Designing a minibinder against a Gemmataceae BON domain protein

Target sequence: MSLPELVTQRVADRTSRRVQNLEVEIATGGDRVVLRGRASSYHVKQLAQQGAREALPHARLENAIVVE

Starting minibinder, 94 residues: SLEKLAKKTVKKLKKALKKGDADKVIKLYTEFMDKIIEAVKQGESPEEYQPAMDLVNNELLKIIMKMPPEQAERIKAVATQKIKQFDKVAKELQ

The site on the BON domain protein consisted of helical residues Y42, H43, K45, Q46, Q49, Q50 and R53, strand residues L61 and N63, and loop residues S41, P57 and V67. The starting binder met it with helices 3 and 4. Binder Q50, M53, I83, F86 and D87 gathered around target Y42, and binder D54 formed a salt bridge with target K45. Further along helix 3, binder L61 and M65 rested against target Q49 and R53, respectively.

Every structure here was computed, and every outcome was inferred from those models without any measurement. Each round was compared with the parent, the best design up to that point.

1. D54→N reduced predicted binding sharply. In the parent, this helix 3 aspartate paired with target K45. Asparagine has nearly the same size and shape but no charge, and the variant could not be placed on the target with confidence. Losing the attraction to the lysine was a likely cause, although there were no reliable new contacts to inspect. The starting design remained the parent.

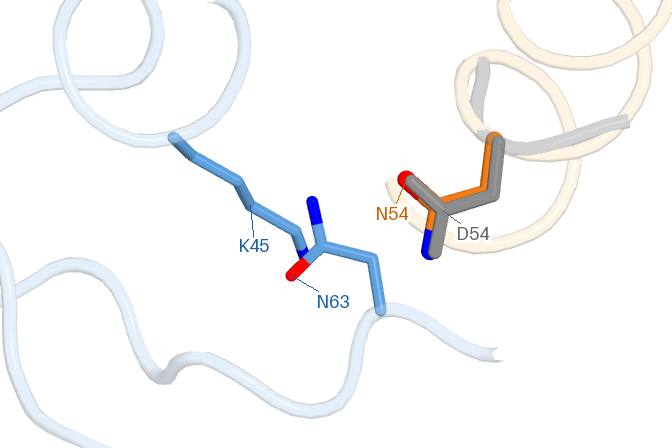
Binder D54→N laid onto the parent's pose near target K45 and N63, with the old side chain gray, the new one orange and target residues blue. The close-ups each come from a single predicted structure, whose polar contacts are dashed; a bond that most other predictions lack is treated as absent in the text.

2. D54→Q ranked lower than the parent. The salt bridge to target K45 was lost, and the longer, neutral glutamine lay against target E62 and N63, hydrogen bonding to the N63 backbone. Elsewhere, binder Q50 gained a hydrogen bond to target K45, binder N57 gained one to target Q46, and binder A90 touched target Y42. These contacts apparently did not make up for the charge pair, so D54 stayed.

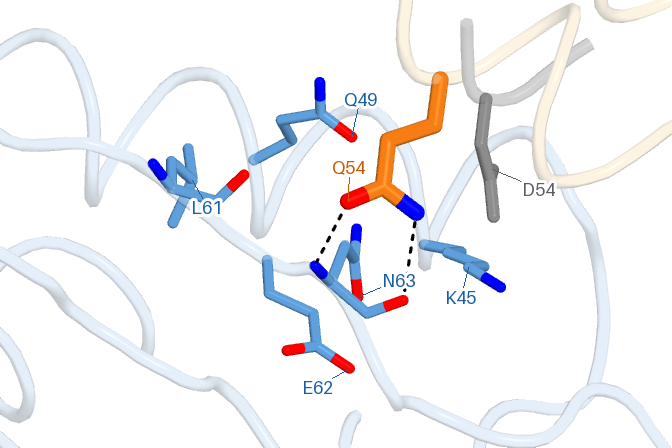
Binder D54→Q with target K45, Q49, L61, E62 and N63.

3. With Q50→H + T80→D, predicted binding improved. At binder position 50 in helix 3, histidine kept the glutamine's contact with target Y42 and also reached target V67. In helix 4, T80 had only grazed target H43 and Q46, and the aspartate made no lasting contact. A flat ring fitting against a tyrosine and a valine offered a plausible explanation, but the two changes were not separated. Both were carried forward, even though binder K62 now sat near the similarly charged target R53.

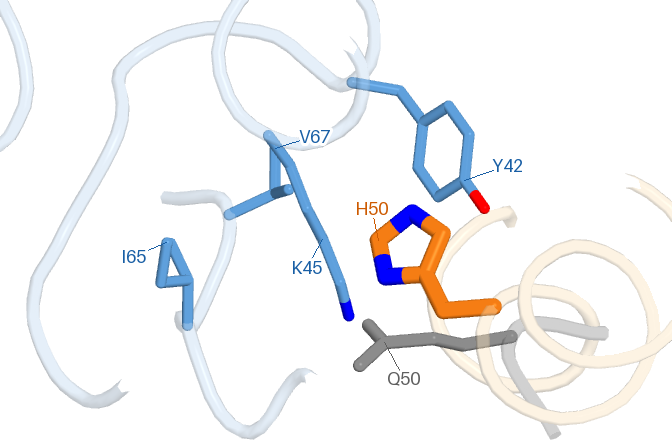
Binder Q50→H with target Y42, K45, I65 and V67.

4. Under N57→F + D87→G, the modelled interface deteriorated badly, leaving no trustworthy pose. Binder N57 in helix 3 had hydrogen bonded to target Y42 and leaned on target Q46. Binder D87 in helix 4 had touched target S41 and Y42 and hydrogen bonded to the backbone of Y42 and H43. Phenylalanine is bulky and lacks a polar group, while glycine has no side chain and tends to weaken helices. Either could have done the damage, and neither was kept.

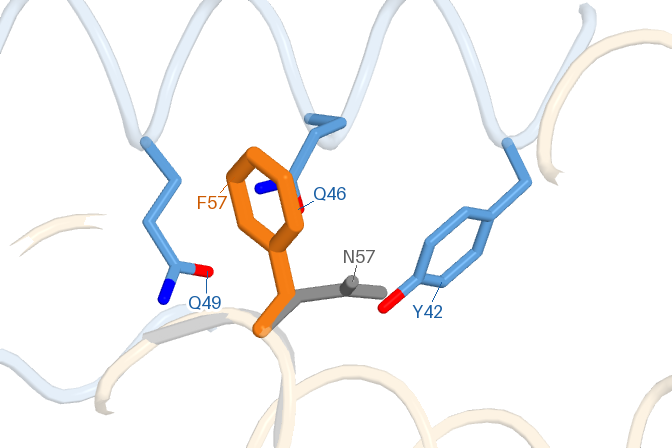
Binder N57→F laid onto the parent's pose beside target Y42, Q46 and Q49.

5. N58→E ranked higher. The asparagine in helix 3 had hydrogen bonded to target Q49 and R53. Glutamate kept the bond to Q49 and formed a salt bridge with R53, and the close approach of binder K62 to that arginine disappeared. A negative partner probably suited the positively charged arginine better than a neutral amide did. This variant became the parent.

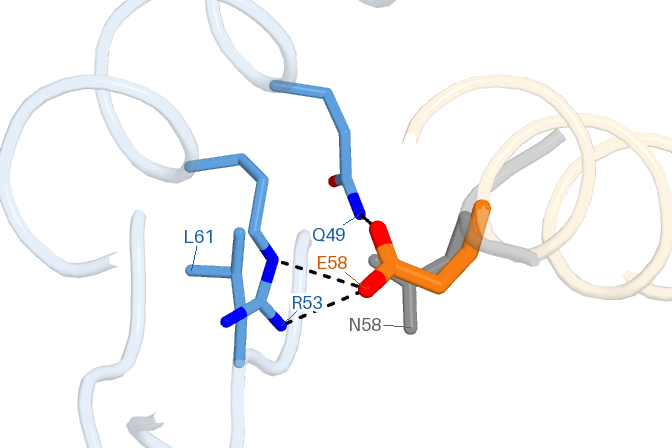
Binder N58→E with target Q49, R53 and L61.

6. I83→L left predicted binding essentially unchanged. Both isomers, in helix 4, nestled against target Y42, H43 and Q46, suggesting that this spot accepted either hydrophobic shape. The surrounding polar contacts shifted: binder D80 gained packing and a hydrogen bond with target H43, and binder D87 bonded to target S41. Meanwhile binder D54 lost its salt bridge to target K45, and binder N57 lost its bond to target Y42. Gains and losses may have offset each other, and the parent kept I83.

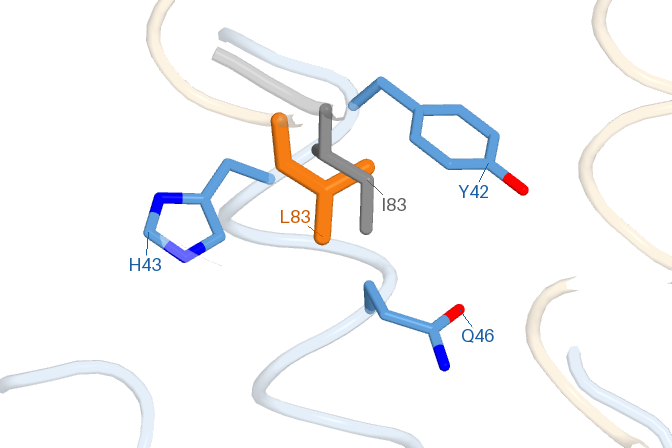
Binder I83→L with target Y42, H43 and Q46.

7. N57→Q + M65→E ranked far lower, with no dependable model of the complex. Binder N57 had engaged target Y42 and Q46, and the extra methylene of glutamine may have misplaced the amide. Binder M65, further along helix 3, had lain against target R53 and P57. Glutamate might attract an arginine, but it would replace a nonpolar surface well suited to a proline ring. The loss could not be assigned to either change, and both were dropped.

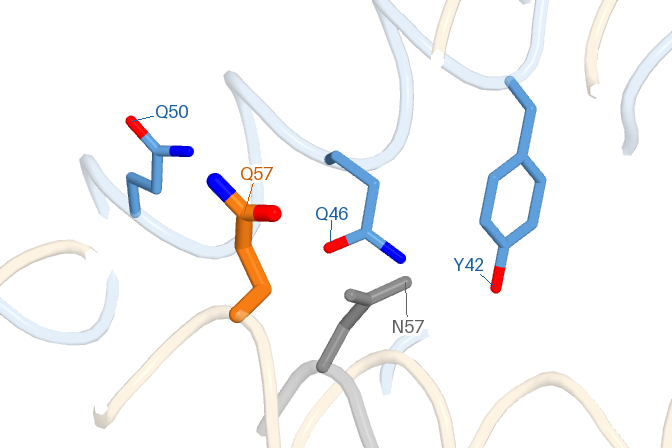
Binder N57→Q with target Y42, Q46 and Q50.

8. E58→R + F86→W greatly reduced predicted binding, and the binder's position became uncertain. Binder E58 had bonded to target Q49 and paired with target R53, so arginine would put a positive charge where a negative one had fitted. Binder F86 in helix 4 had packed against target Y42, where the larger tryptophan may have been crowded. Repulsion, bulk or both could explain the result. The parent was retained.

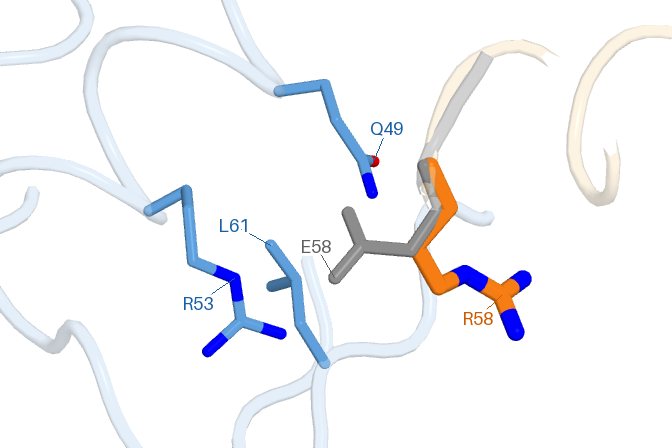
Binder E58→R laid onto the parent's pose near target Q49, R53 and L61.

9. After E58→D + D87→S, the modelled interface deteriorated markedly. The shorter acid at binder position 58 still paired with target R53 but no longer bonded to target Q49. Serine at binder position 87 kept a hydrogen bond to the backbone of target H43, while losing the one to the Y42 backbone and the packing against S41 and Y42. A carboxylate can accept bonds from neighboring backbone amides, a role that a small hydroxyl probably filled less well. This round alone could not divide the loss between the changes, and the pair was discarded.

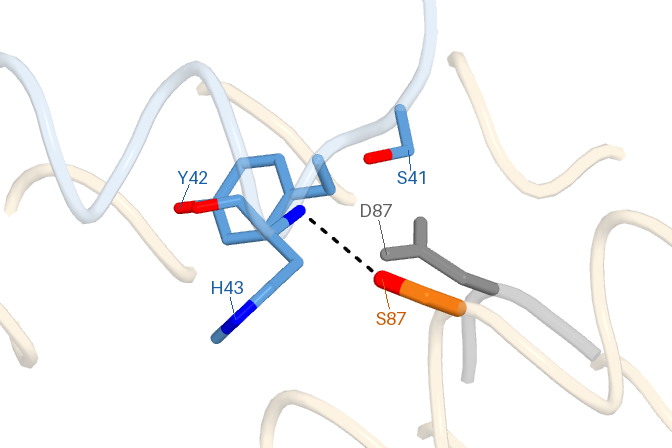
Binder D87→S with target S41, Y42 and H43.

10. D80→S ranked about level with the parent. Aspartate and serine alike only brushed target H43. Removing the charge made no clear difference, which suggested that this helix 4 position lay at the margin of the interface. D80 stayed in the parent.

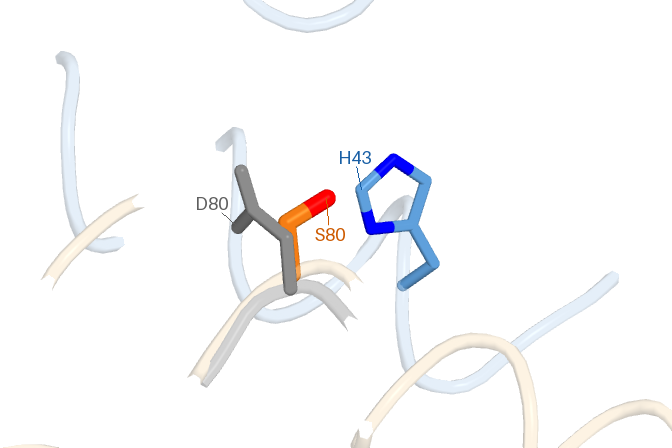
Binder D80→S beside target H43.

11. Predicted binding was reduced by E58→N + D80→Q. Returning binder position 58 to asparagine left a hydrogen bond to target R53 in place of the salt bridge, and the bond to target Q49 was lost. Glutamine at binder position 80 gave up the aspartate's faint contact with target H43. Since round 5 had isolated the advantage of glutamate over asparagine, position 58 was the likelier cause. Neither change was adopted.

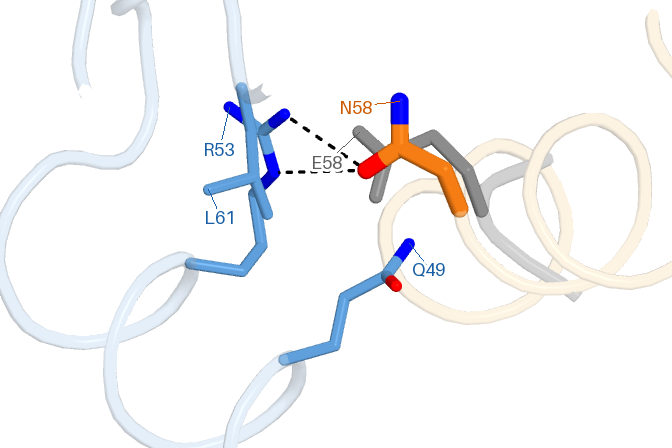
Binder E58→N with target Q49, R53 and L61.

12. D54→Y + L61→P ranked far below the parent and yielded no convincing pose. Binder D54 had hydrogen bonded to target Y42 as well as pairing with target K45, and tyrosine replaced this compact acid with a large neutral ring. Binder L61 had packed against target Q49 and Q50. Proline there would shrink that surface and could also bend helix 3, since it cannot donate a backbone hydrogen bond. Both changes were chemically severe, and both were set aside.

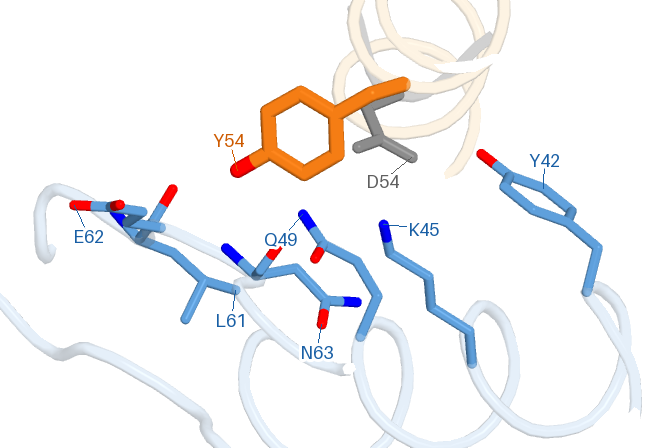
Binder D54→Y laid onto the parent's pose among target Y42, K45, Q49, L61, E62 and N63.

13. H50→Q + N57→D caused a large reduction in predicted binding. Glutamine at binder position 50 still lay against target Y42 and formed hydrogen bonds to Y42 and K45, but lost the contact with target V67. Aspartate at binder position 57 lost the bond to target Y42 and only skimmed target Q46 and Q49. Binder D54 also lost a backbone hydrogen bond with target Y42, and binder K76 came close to the positive target R14. The new hydrogen bonds apparently did not compensate, though the share of each change was unknown. The parent stood.

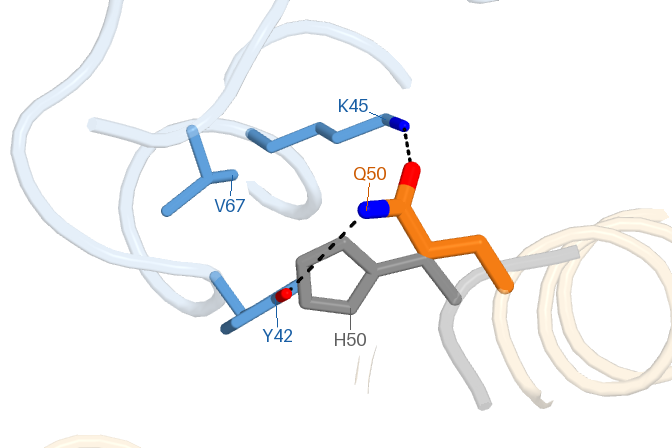
Binder H50→Q with target Y42, K45 and V67.

14. With M53→E alone, the modelled interface deteriorated so far that no reliable pose remained. Binder M53 in helix 3 had packed against target Y42. Methionine's flexible, nonpolar side chain fits well against an aromatic ring, whereas a carboxylate is costly to remove from water. The result suggested that this contact needed to stay hydrophobic, and M53 was retained.

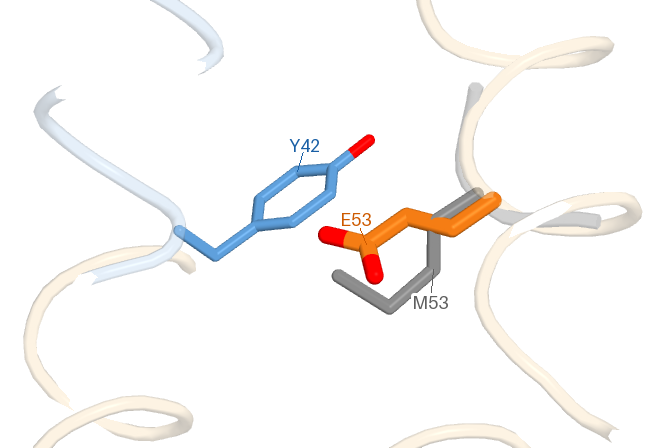
Binder M53→E laid onto the parent's pose beside target Y42.

15. I64→E + D80→T ranked higher. Binder position 64 in helix 3 had no persistent target contact as either isoleucine or glutamate. Threonine, the starting residue at binder position 80, grazed target H43 just as aspartate had. The contacts did not explain the gain, and neither change was tested alone. Both passed into the new parent.

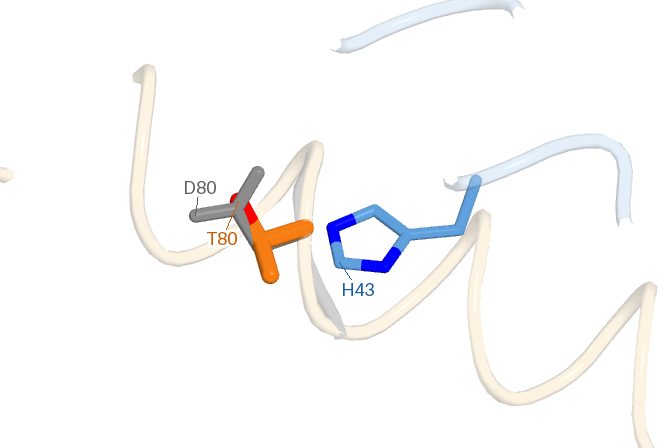
Binder D80→T beside target H43.

16. E58→D improved predicted binding. Aspartate kept the salt bridge to target R53 and gave up the hydrogen bond to target Q49, which instead gained a backbone hydrogen bond with binder D54. Binder K62 now packed against target R53 despite their like charges, and binder K84 lost contact with target H43. The shorter acid may have let helix 3 settle more favorably, though these mixed shifts did not establish a cause. The change was kept. Its benefit here also pointed to D87→S as the likelier source of the loss in round 9, although the parents differed.

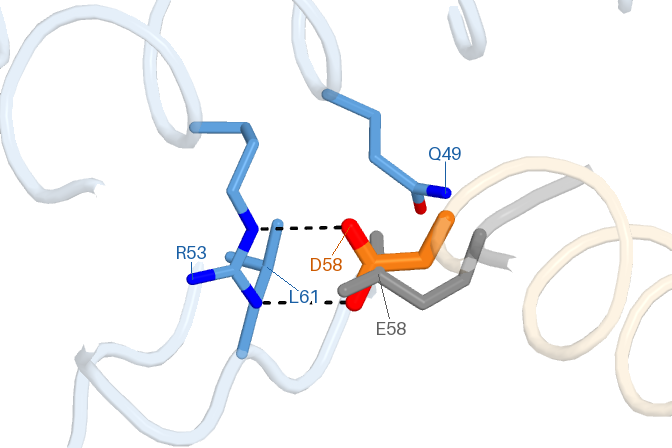
Binder E58→D with target Q49, R53 and L61.

The design from round 16 was the best overall. It ranked far higher than the start and had a confidently modelled interface, with net changes of Q50→H + N58→D + I64→E.

Final sequence: SLEKLAKKTVKKLKKALKKGDADKVIKLYTEFMDKIIEAVKQGESPEEYHPAMDLVNDELLKIEMKMPPEQAERIKAVATQKIKQFDKVAKELQ

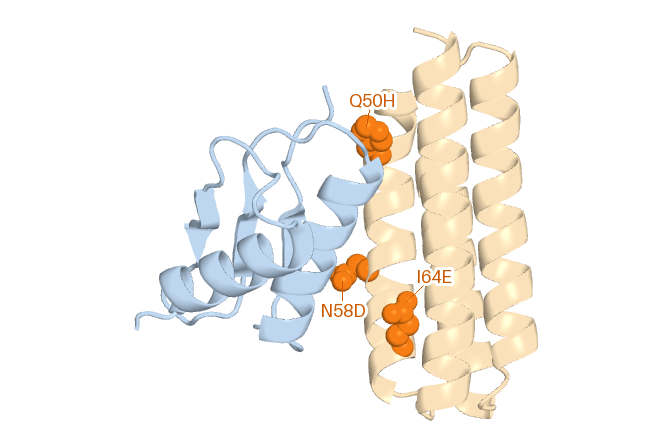
The whole final complex, with the target pale blue, the binder pale orange and side chains that differ from the start as orange spheres.

The predictions favored a binder that surrounded target Y42 with nonpolar and ring-shaped side chains: M53, F86, isoleucine or leucine at 83, and H50, which also reached target V67. They favored acids facing the site's positive charges, with binder D54 at target K45 and an acid at binder position 58, preferably aspartate in the final setting, at target R53. Binder N57 and D87 supplied short polar groups for target Y42 and the Y42–H43 backbone, while binder L61 and M65 covered the stretch from target Q49 to P57. The evidence for binder positions 50, 57, 61, 65, 86 and 87 was less direct, because they were changed only in pairs. Binder position 80 appeared tolerant of small polar residues.

The clearest things to avoid, according to the models, were neutralizing binder position 54 or 58 and placing an acid at binder position 53. Paired changes also argued, less firmly, against a positive charge facing target R53, proline within helix 3, and replacing binder N57 or D87.